A histidine that follows a pair of prolines in a surface loop is the landmark of this site on the target, a cupin domain-containing protein. The binder facing it is a nanobody of 118 residues. Every structure and binding effect described here is computed, and none has been measured.

Target sequence: MPEITAIDDLTETPHAEVFTQREPRAVRLELDAGDEVPPHTHPGANVVLHLLDGRLDLSLDGETYELAPGDVARFSGEREISPQAVEASTALVVFAPAE

Starting nanobody: QVQLQESGGGLVQAGGSLRLSCAASGTIIKNYAVGWYRQAPGKERELVAGITQLGGTRYADSVKSRFTISRDNAKNTVYLQMNSLKPEDTAVYYCAAFNPEEPADIYWGQGTQVTVSS

Modelled complex:
């Protein structure tokens, strides 16, 4: 049986684990307007971030990229990431092993 | 229960120095990314300095070369050394901590006031 999760039913914020299995790992990111996550890395992973709703400024190594709903970004987990919500935002973040 | 407590704020004359401390309890801070943020009245909260869980550091352009973030894992504490303070640095300073491997919560301290007089 596949593990199926309704993203909107998750209750933890700002981050909720989407599945009990961590391979692949998926996280729902939910930020109120003006909220941000401290700069951090995900060593050994490639990251896919899909903005589902809102508006998000994605900082990678200090350079900022503006995302709108429907945008999908892919980047190395070795980069320093700090998302900041311009508006209340929901994103799906998926981690894949690098290599 | 994870808690962060800031300390070290106060009133200082321009050109002076302060060291802020962010002491953690209820967890081991070495696995956390930690950011120092500040918010002045009427302004948006901004990241001032960050230290990743792997020790990488990043600074806002406005504080680069004047501020230094560091981590003392033996004391379970993250520091912000603030030198050459300017009146523009006046704000409430907050630390925030986040474990990328256990990401449900971002923990915030209650804030410490820094006031730089001219």
């Amino acid at each position: 049986m596949p593990e199926i999760t309704a993203i909107d039913d998750l209750t933890e914020t700002p981050h909720a684990e989407v599945f009990t299995q961590r391979e692949p790992r998926a996280v729902r990111l939910e930020l109120d307007a003006g909220d941000e996550v401290p700069p951090h890395t995900h060593p050994g992973a490639n990251v896919v971030l899909h903005l589902l709703d809102g508006r998000l400024d994605l900082s990678l190594d200090g350079e900022t990229y503006e995302l709108a709903p429907g945008d999908v970004a892919r980047f190395s987990g070795e980069r320093e990431i700090s998302p900041q919500a311009v508006e209340a935002s929901t994103a799906l973040v998926v981690f894949a092993p690098a290599e | 229960q994870v808690q962060l407590q800031e300390s070290g704020g106060g009133l200082v004359q321009a050109g002076g120095s302060l060291r802020l401390s962010c002491a953690a309890s209820g967890t081991i801070i070495k696995n956390y990314a930690v950011g120092w943020y500040r918010q002045a009245p009427g302004k948006e909260r901004e990241l001032v300095a960050g230290i990743t869980q792997l020790g990488g550091t990043r600074y806002a352009d406005s504080v680069k070369s004047r501020f230094t973030i560091s981590r003392d894992n033996a004391k379970n504490t993250v520091y912000l050394q603030m030198n050459s303070l300017k009146p523009e640095d006046t704000a409430v300073y907050y630390c925030a901590a986040f474990n990328p491997e256990e990401p449900a919560d971002i923990y915030w301290g209650q804030g410490t006031q820094v006031t730089v007089s001219s």

Numbering runs sequentially along each chain, without an antibody scheme. The landmark is the target's H40, initially surrounded by the binder's A33, T52, F98 and P100. Nearby, the binder's CDR3 loop reaches the target's H15, R22 and R25, while CDR2 meets T41, P43 and E80.

Each trial alters the working design, the best so far, and is compared with it. Substitutions are always in the binder, and the residues they contact belong to the target.

In the first trial, Q53 in CDR2 hydrogen-bonds to the target's T41, while A96 in CDR3 only grazes P38. Is it true that Q53N+A96R would impair recognition of the target? Not true; predicted recognition improves, and this becomes the working design. N53 keeps the hydrogen bonds and nestles against T41, while R96 rests on P38 and bonds to the backbone of E36. Either closer fit could be responsible.

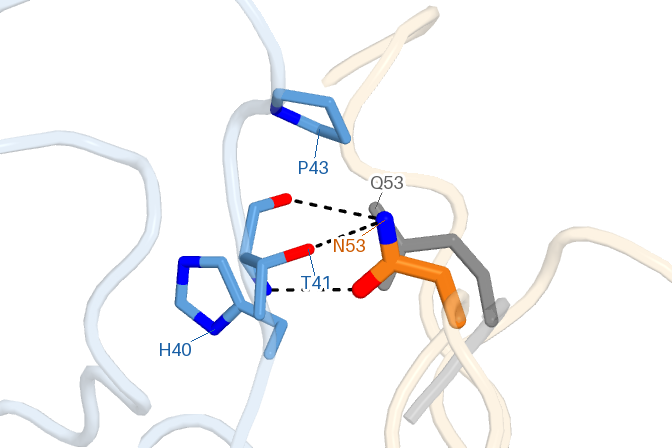
Q53N is shown near H40, T41 and P43, with the old side chain gray, the new one orange and the target's residues blue. The close-ups each come from a single predicted structure, whose polar contacts are dashed; the discussion ignores those that don't recur across predictions.

Now N53 holds the target's T41, and P103 in CDR3 lies against H15, E17, R25 and V27. Would N53Q+P103H hurt the binder's grip? Yes, predicted binding weakens. H103 gains a hydrogen bond to E17 but leaves R25 and V27, and Q53 sits less snugly on T41. The new bond may not repay the lost packing.

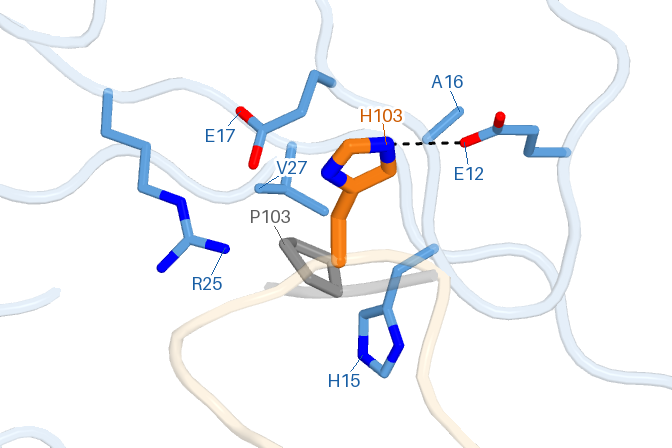
P103H is shown with the target's H15, A16, E17, R25 and V27.

T52 in CDR2 touches the target's P39, H40 and E80, and I106 in CDR3 touches P14. How is binding affected by T52A+I106L? Negatively, the prediction says. The smaller A52 no longer reaches H40, and L106 only brushes T13 and P14. Both positions loosen, so either could account for the decline.

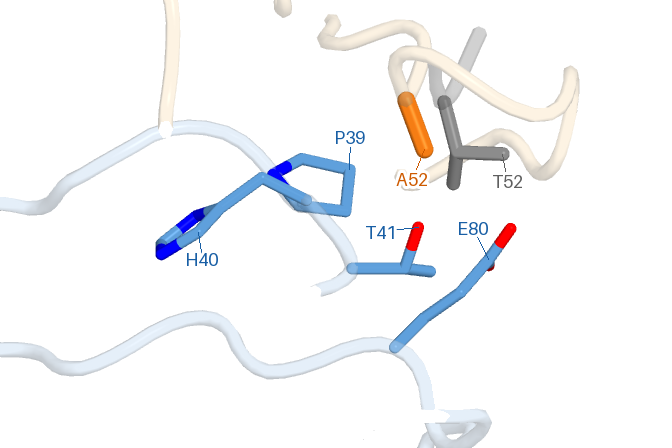
T52A is shown with the target's P39, H40, T41 and E80.

F98 in CDR3 sits among the target's H15, V37, P38 and H40, while E102 forms a salt bridge with R22. F98A+E102D would impair recognition: true? True, predicted recognition is greatly impaired, and no reliable bound arrangement emerges. Removing the ring probably leaves a hollow in the interface, though shortening the acidic side chain could also contribute.

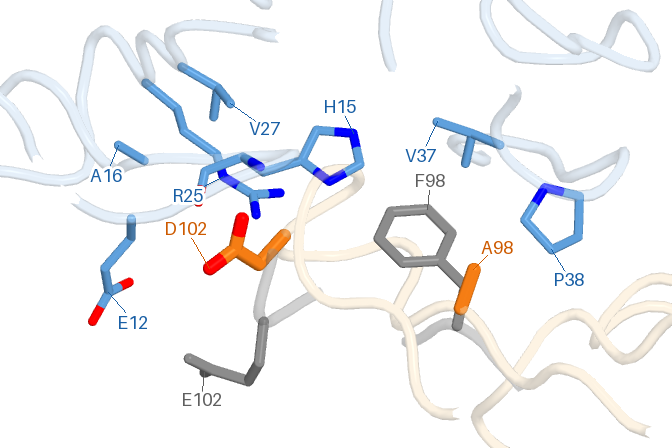
F98A+E102D is laid onto the earlier design's pose, near the target's H15, R25, V37 and P38.

L54 in CDR2 leans on the target's T41 and P43, and F98 again has its ring between H15 and H40. Would L54R+F98I loosen the binder's hold? Yes, it is predicted to. R54 keeps the same neighbors, but I98 retains only P38, and the binder's R58 loses its salt bridge to E80. Isoleucine may cover this patch less well, although the arginine could share the blame.

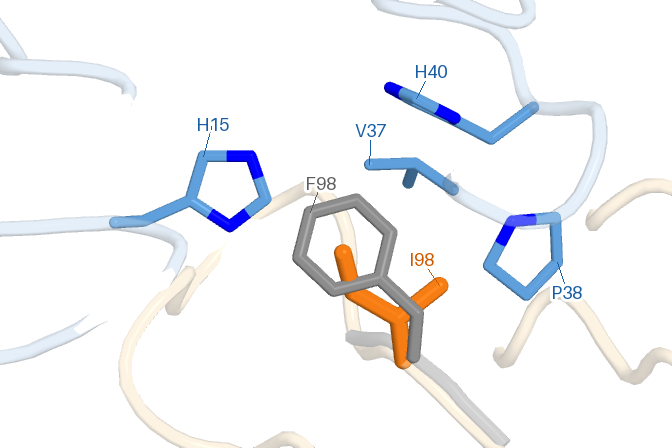
F98I is shown with the target's H15, V37, P38 and H40.

R96 contacts the target's E36 and P38, and E101 in CDR3 bonds through its backbone to R22 and R25. What does R96A+E101Y do to binding? It lowers the computed strength. A96 gives up the E36 bond, while Y101 reaches P43 but loses R25. Removing a negative charge near these target arginines may be unfavorable, but the paired change leaves that unproven.

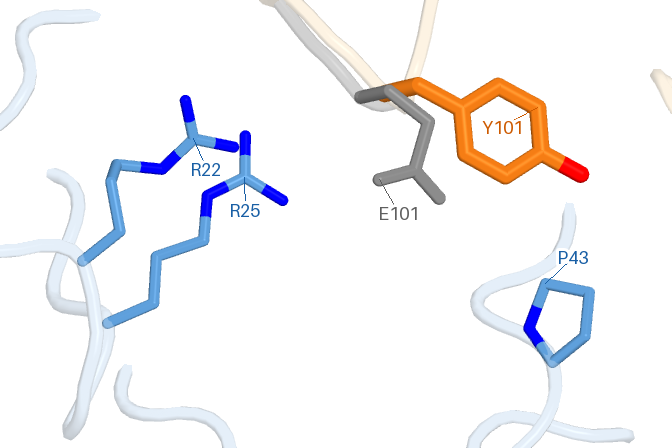
E101Y is shown with the target's R22, R25 and P43.

F98 spans the target's H15, V37, P38 and H40, and P103 covers H15, E17, R25 and V27. Is it true that F98I+P103T would impair recognition? Not true; predicted recognition stays about steady, and the working design is retained. I98 touches only P38 and H40, while T103 hydrogen-bonds to E17 and R25. Those polar contacts may offset the missing ring.

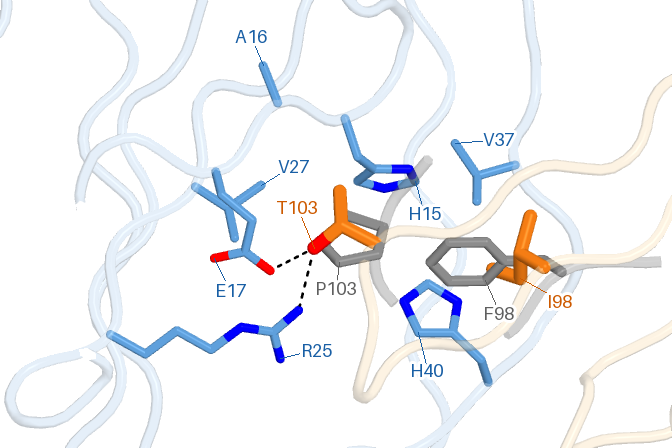
F98I+P103T is shown with the target's H15, E17, R25, V37 and H40.

The next trial changes only L54, which rests against the target's T41 and P43. Would L54W hurt the grip? Yes, modelled binding weakens. W54 keeps P43 but loses T41. A large, rigid ring apparently follows this loop less closely than leucine, so more hydrophobic surface need not mean more contact.

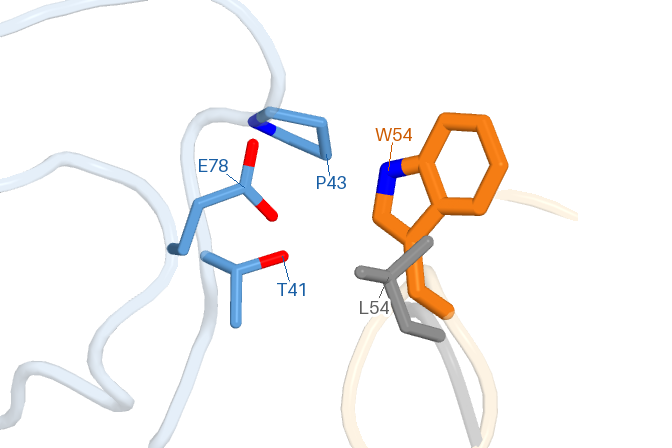
L54W is shown with the target's T41, P43 and E78.

F98 and P103 share the target's H15, with the ring also reaching V37, P38 and H40, and the proline E17, R25 and V27. How does binding respond to F98L+P103N? It is predicted to suffer. L98 loses V37 and P38. N103 bonds to E17 and R25, much as threonine did, but loses the backbone bond to H15. Such polar gains evidently do not guarantee compensation for the ring.

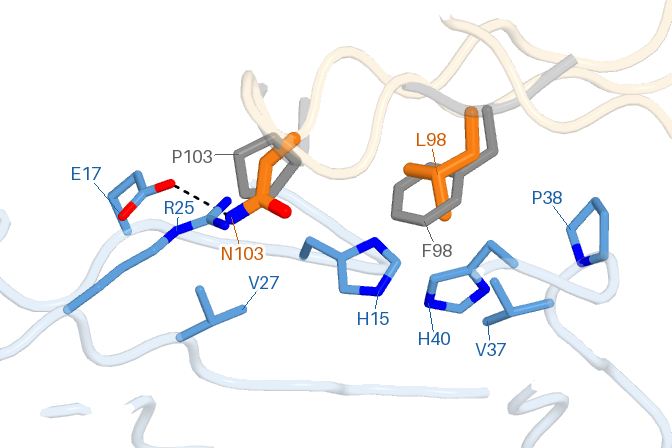
F98L+P103N is shown with the target's H15, E17, R25, V37, P38 and H40.

G35 in CDR1 has no side chain and only skims the target's P38. G35I would impair recognition: true? True, and the predicted loss is large. I35 contacts P38 and P39, while the binder's E101 loses its bond to R25 and E102 its salt bridge to R22. Added bulk here probably shifts how the whole binder sits.

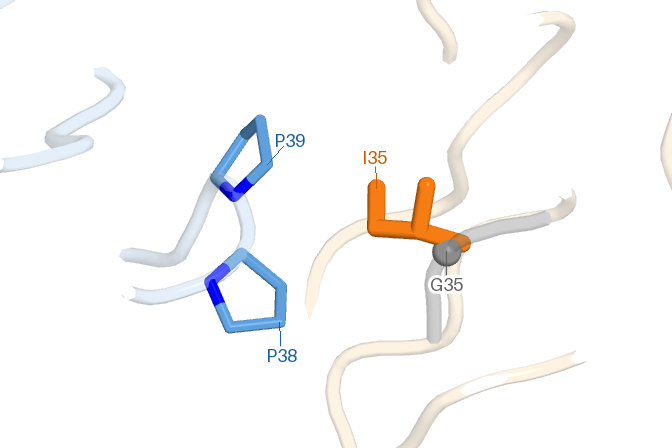
G35I is shown with the target's P38 and P39.

F98 fills the space bordered by the target's H15, V37, P38 and H40. Would F98W weaken the hold? Yes, severely in the prediction, which finds no trustworthy way to seat the variant. Tryptophan is still aromatic, but its fused rings are probably too large for this space.

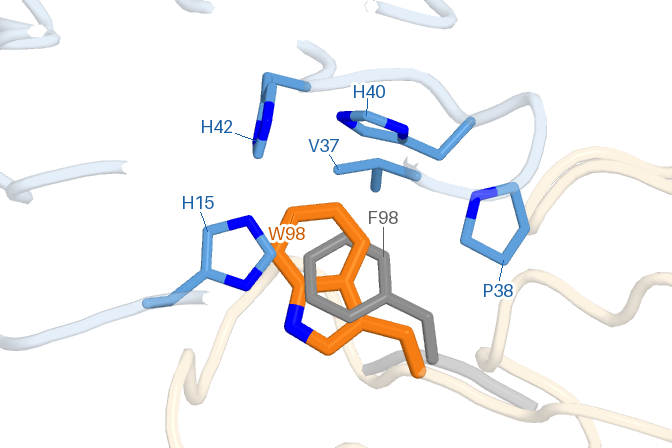
F98W is shown with the target's H15, V37, P38, H40 and H42.

P100 in CDR3 lies against the target's H40 and makes a backbone hydrogen bond to R25. How is binding affected by P100K? Very negatively, as computed, with no dependable model of the complex. Proline restricts backbone motion and may hold the loop in shape. Lysine removes that restraint and brings positive charge near the target's arginines.

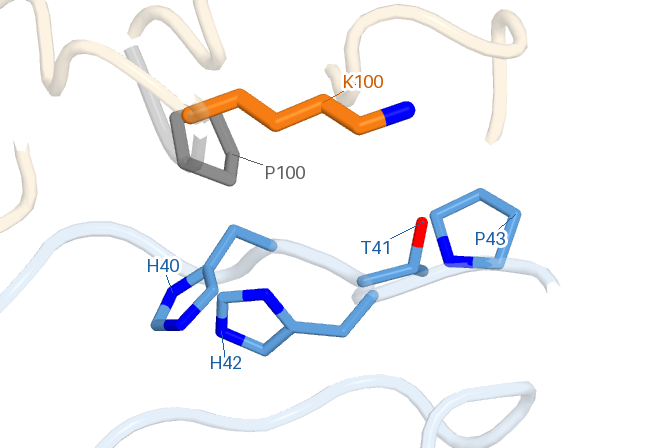
P100K is laid onto the earlier design's pose, near the target's H40, T41, H42 and P43.

P103 covers the target's H15, E17, R25 and V27, while A104 beside it hardly reaches E12 and H15. Is it true that P103H+A104N would impair recognition? Not true; it is expected to stay about the same, so the working design stands. H103 bonds to E12, and N104 to the backbone of T13 and H15. These gains may balance the contacts lost with R22, R25 and V27.

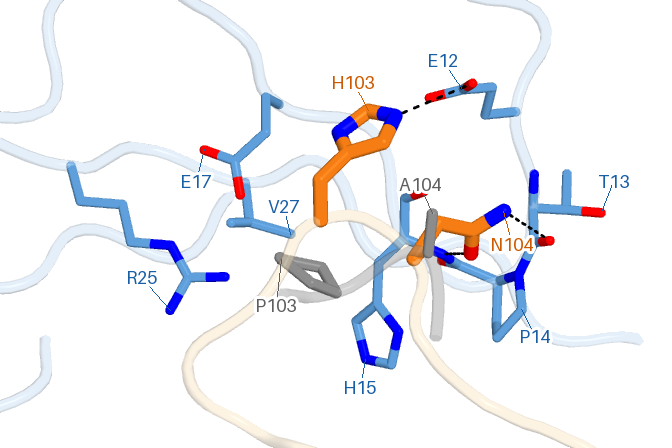
P103H+A104N is shown with the target's E12, T13, H15, E17 and R25.

A104, in faint contact with the target's E12 and H15, now changes alone. Would A104T hurt the grip? No, predicted binding improves, and T104 enters the working design. The contacts do not explain why: threonine touches the same residues just as lightly, and the binder's P100 even loses its bond to R25.

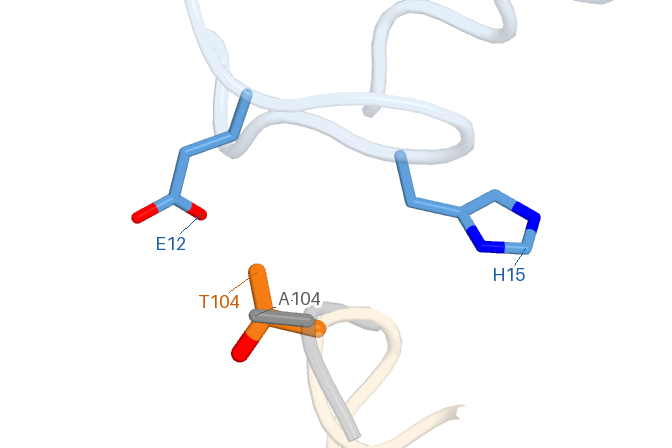
A104T is shown with the target's E12 and H15.

G35 skims the target's P38, and the backbone of E101 bonds to R25. What happens to binding with G35S+E101D? Its predicted strength falls sharply. D101 bonds to both R22 and R25, but S35 presses against P38, the binder's F98 loses that proline, and P103 loses its bond to H15. Even serine may crowd position 35, though the aspartate cannot be ruled out.

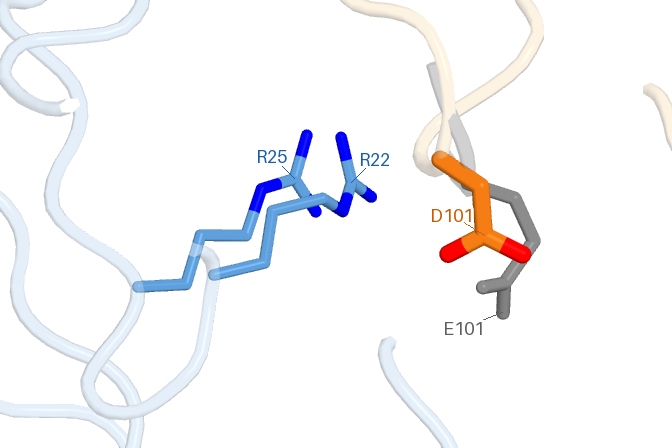
E101D is shown with the target's R22 and R25.

T52 touches the target's P39, H40 and E80, while P103 contacts H15, R25 and V27. T52N+P103L would impair recognition: true? Not true; modelled recognition improves, and both substitutions are carried forward. N52 trades its packing for a hydrogen bond to E80. L103 keeps the proline's contacts and extends to F95, which with V27 offers a nonpolar surface suited to leucine. Either change, or both, may supply the gain.

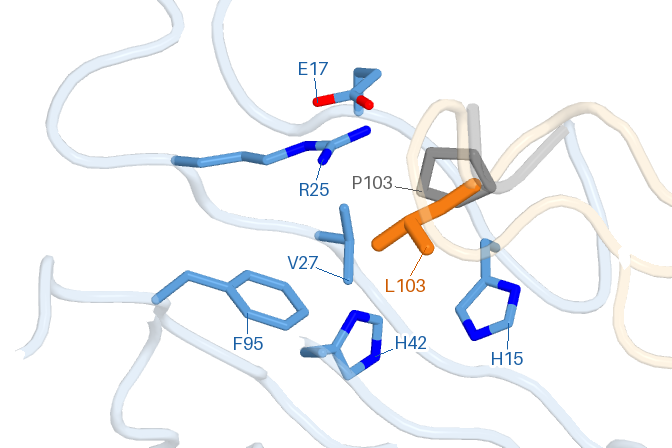
P103L is shown with the target's H15, R25, V27 and F95.

In this new working design, G35 still only brushes the target's P38. Would G35W hurt the grip? Yes, predicted binding is far weaker. W35 contacts P38 and P39 and bonds to the backbone of P39, but the binder's L47 loses P39 and P100 loses a bond to H42. As with isoleucine and perhaps serine, the side chain seems to occupy room the target needs.

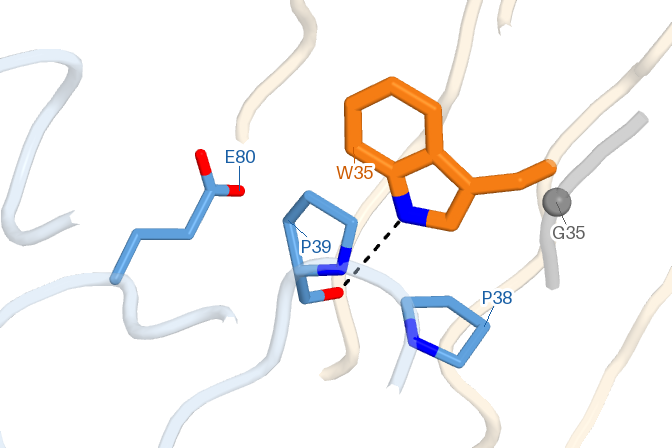
G35W is shown with the target's P38, P39 and E80.

R96 bonds to the backbone of the target's E36 and rests on P38, while D105 in CDR3 has no lasting contact. How is binding affected by R96A+D105K? Positively, by prediction, and both substitutions are kept. A96 loses the E36 bond and K105 only grazes T13 and P14, so their own contacts explain little. The loop may settle differently, since the binder's T104 takes over the backbone bond to H15 from L103, and E102 gains one to R25.

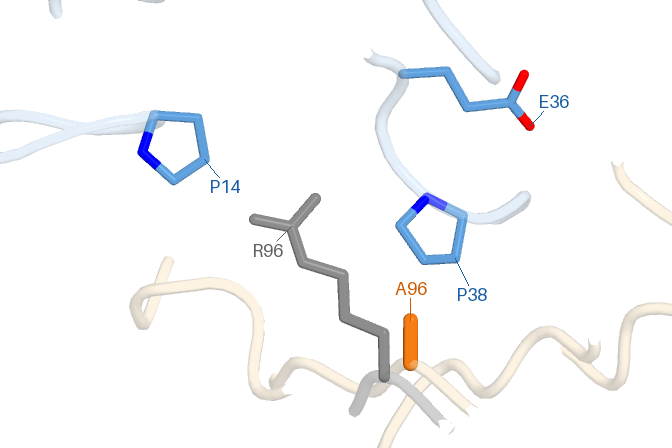
R96A is shown with the target's P14, E36 and P38.

That variant is the best overall, predicted to bind far better than the start and to form a confidently modelled interface. It carries T52N+Q53N+P103L+A104T+D105K, with position 96 back at alanine.

Final nanobody: QVQLQESGGGLVQAGGSLRLSCAASGTIIKNYAVGWYRQAPGKERELVAGINNLGGTRYADSVKSRFTISRDNAKNTVYLQMNSLKPEDTAVYYCAAFNPEELTKIYWGQGTQVTVSS

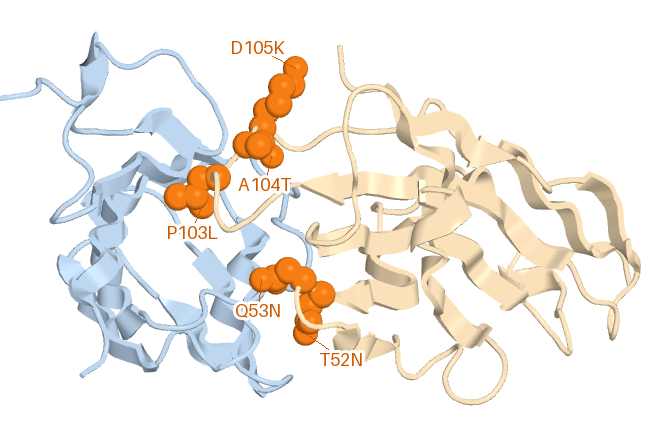
The final complex shows the target in pale blue, the binder in pale orange and the side chains that differ from the start as orange spheres.

What does this target want from a binder? The predictions favor phenylalanine at binder position 98, spanning the target's H15, V37, P38 and H40, with proline at 100 also against H40. They favor glycine at 35, leaving room for the target's P38 and P39, and leucine over tryptophan at 54, beside T41 and P43.

Around that center, the favored design uses short polar side chains, N52 and N53, to bond to the target's E80 and T41, and nonpolar L103 to reach V27 and F95. Each arrived in a pair, so their separate worth is uncertain, as is that of K105. T104 improves the prediction by itself. The binder's E101 and E102 remain near the target's R22 and R25, and its R58 pairs with E80, while arginine at 96 appears dispensable.

The predictions argue most strongly against a side chain at 35, tryptophan at 98 and lysine at 100. Smaller residues at 98 are also risky, breaking even only when isoleucine is paired with T103. Across this site, a new contact appears to be worth little if it unseats the contacts around it.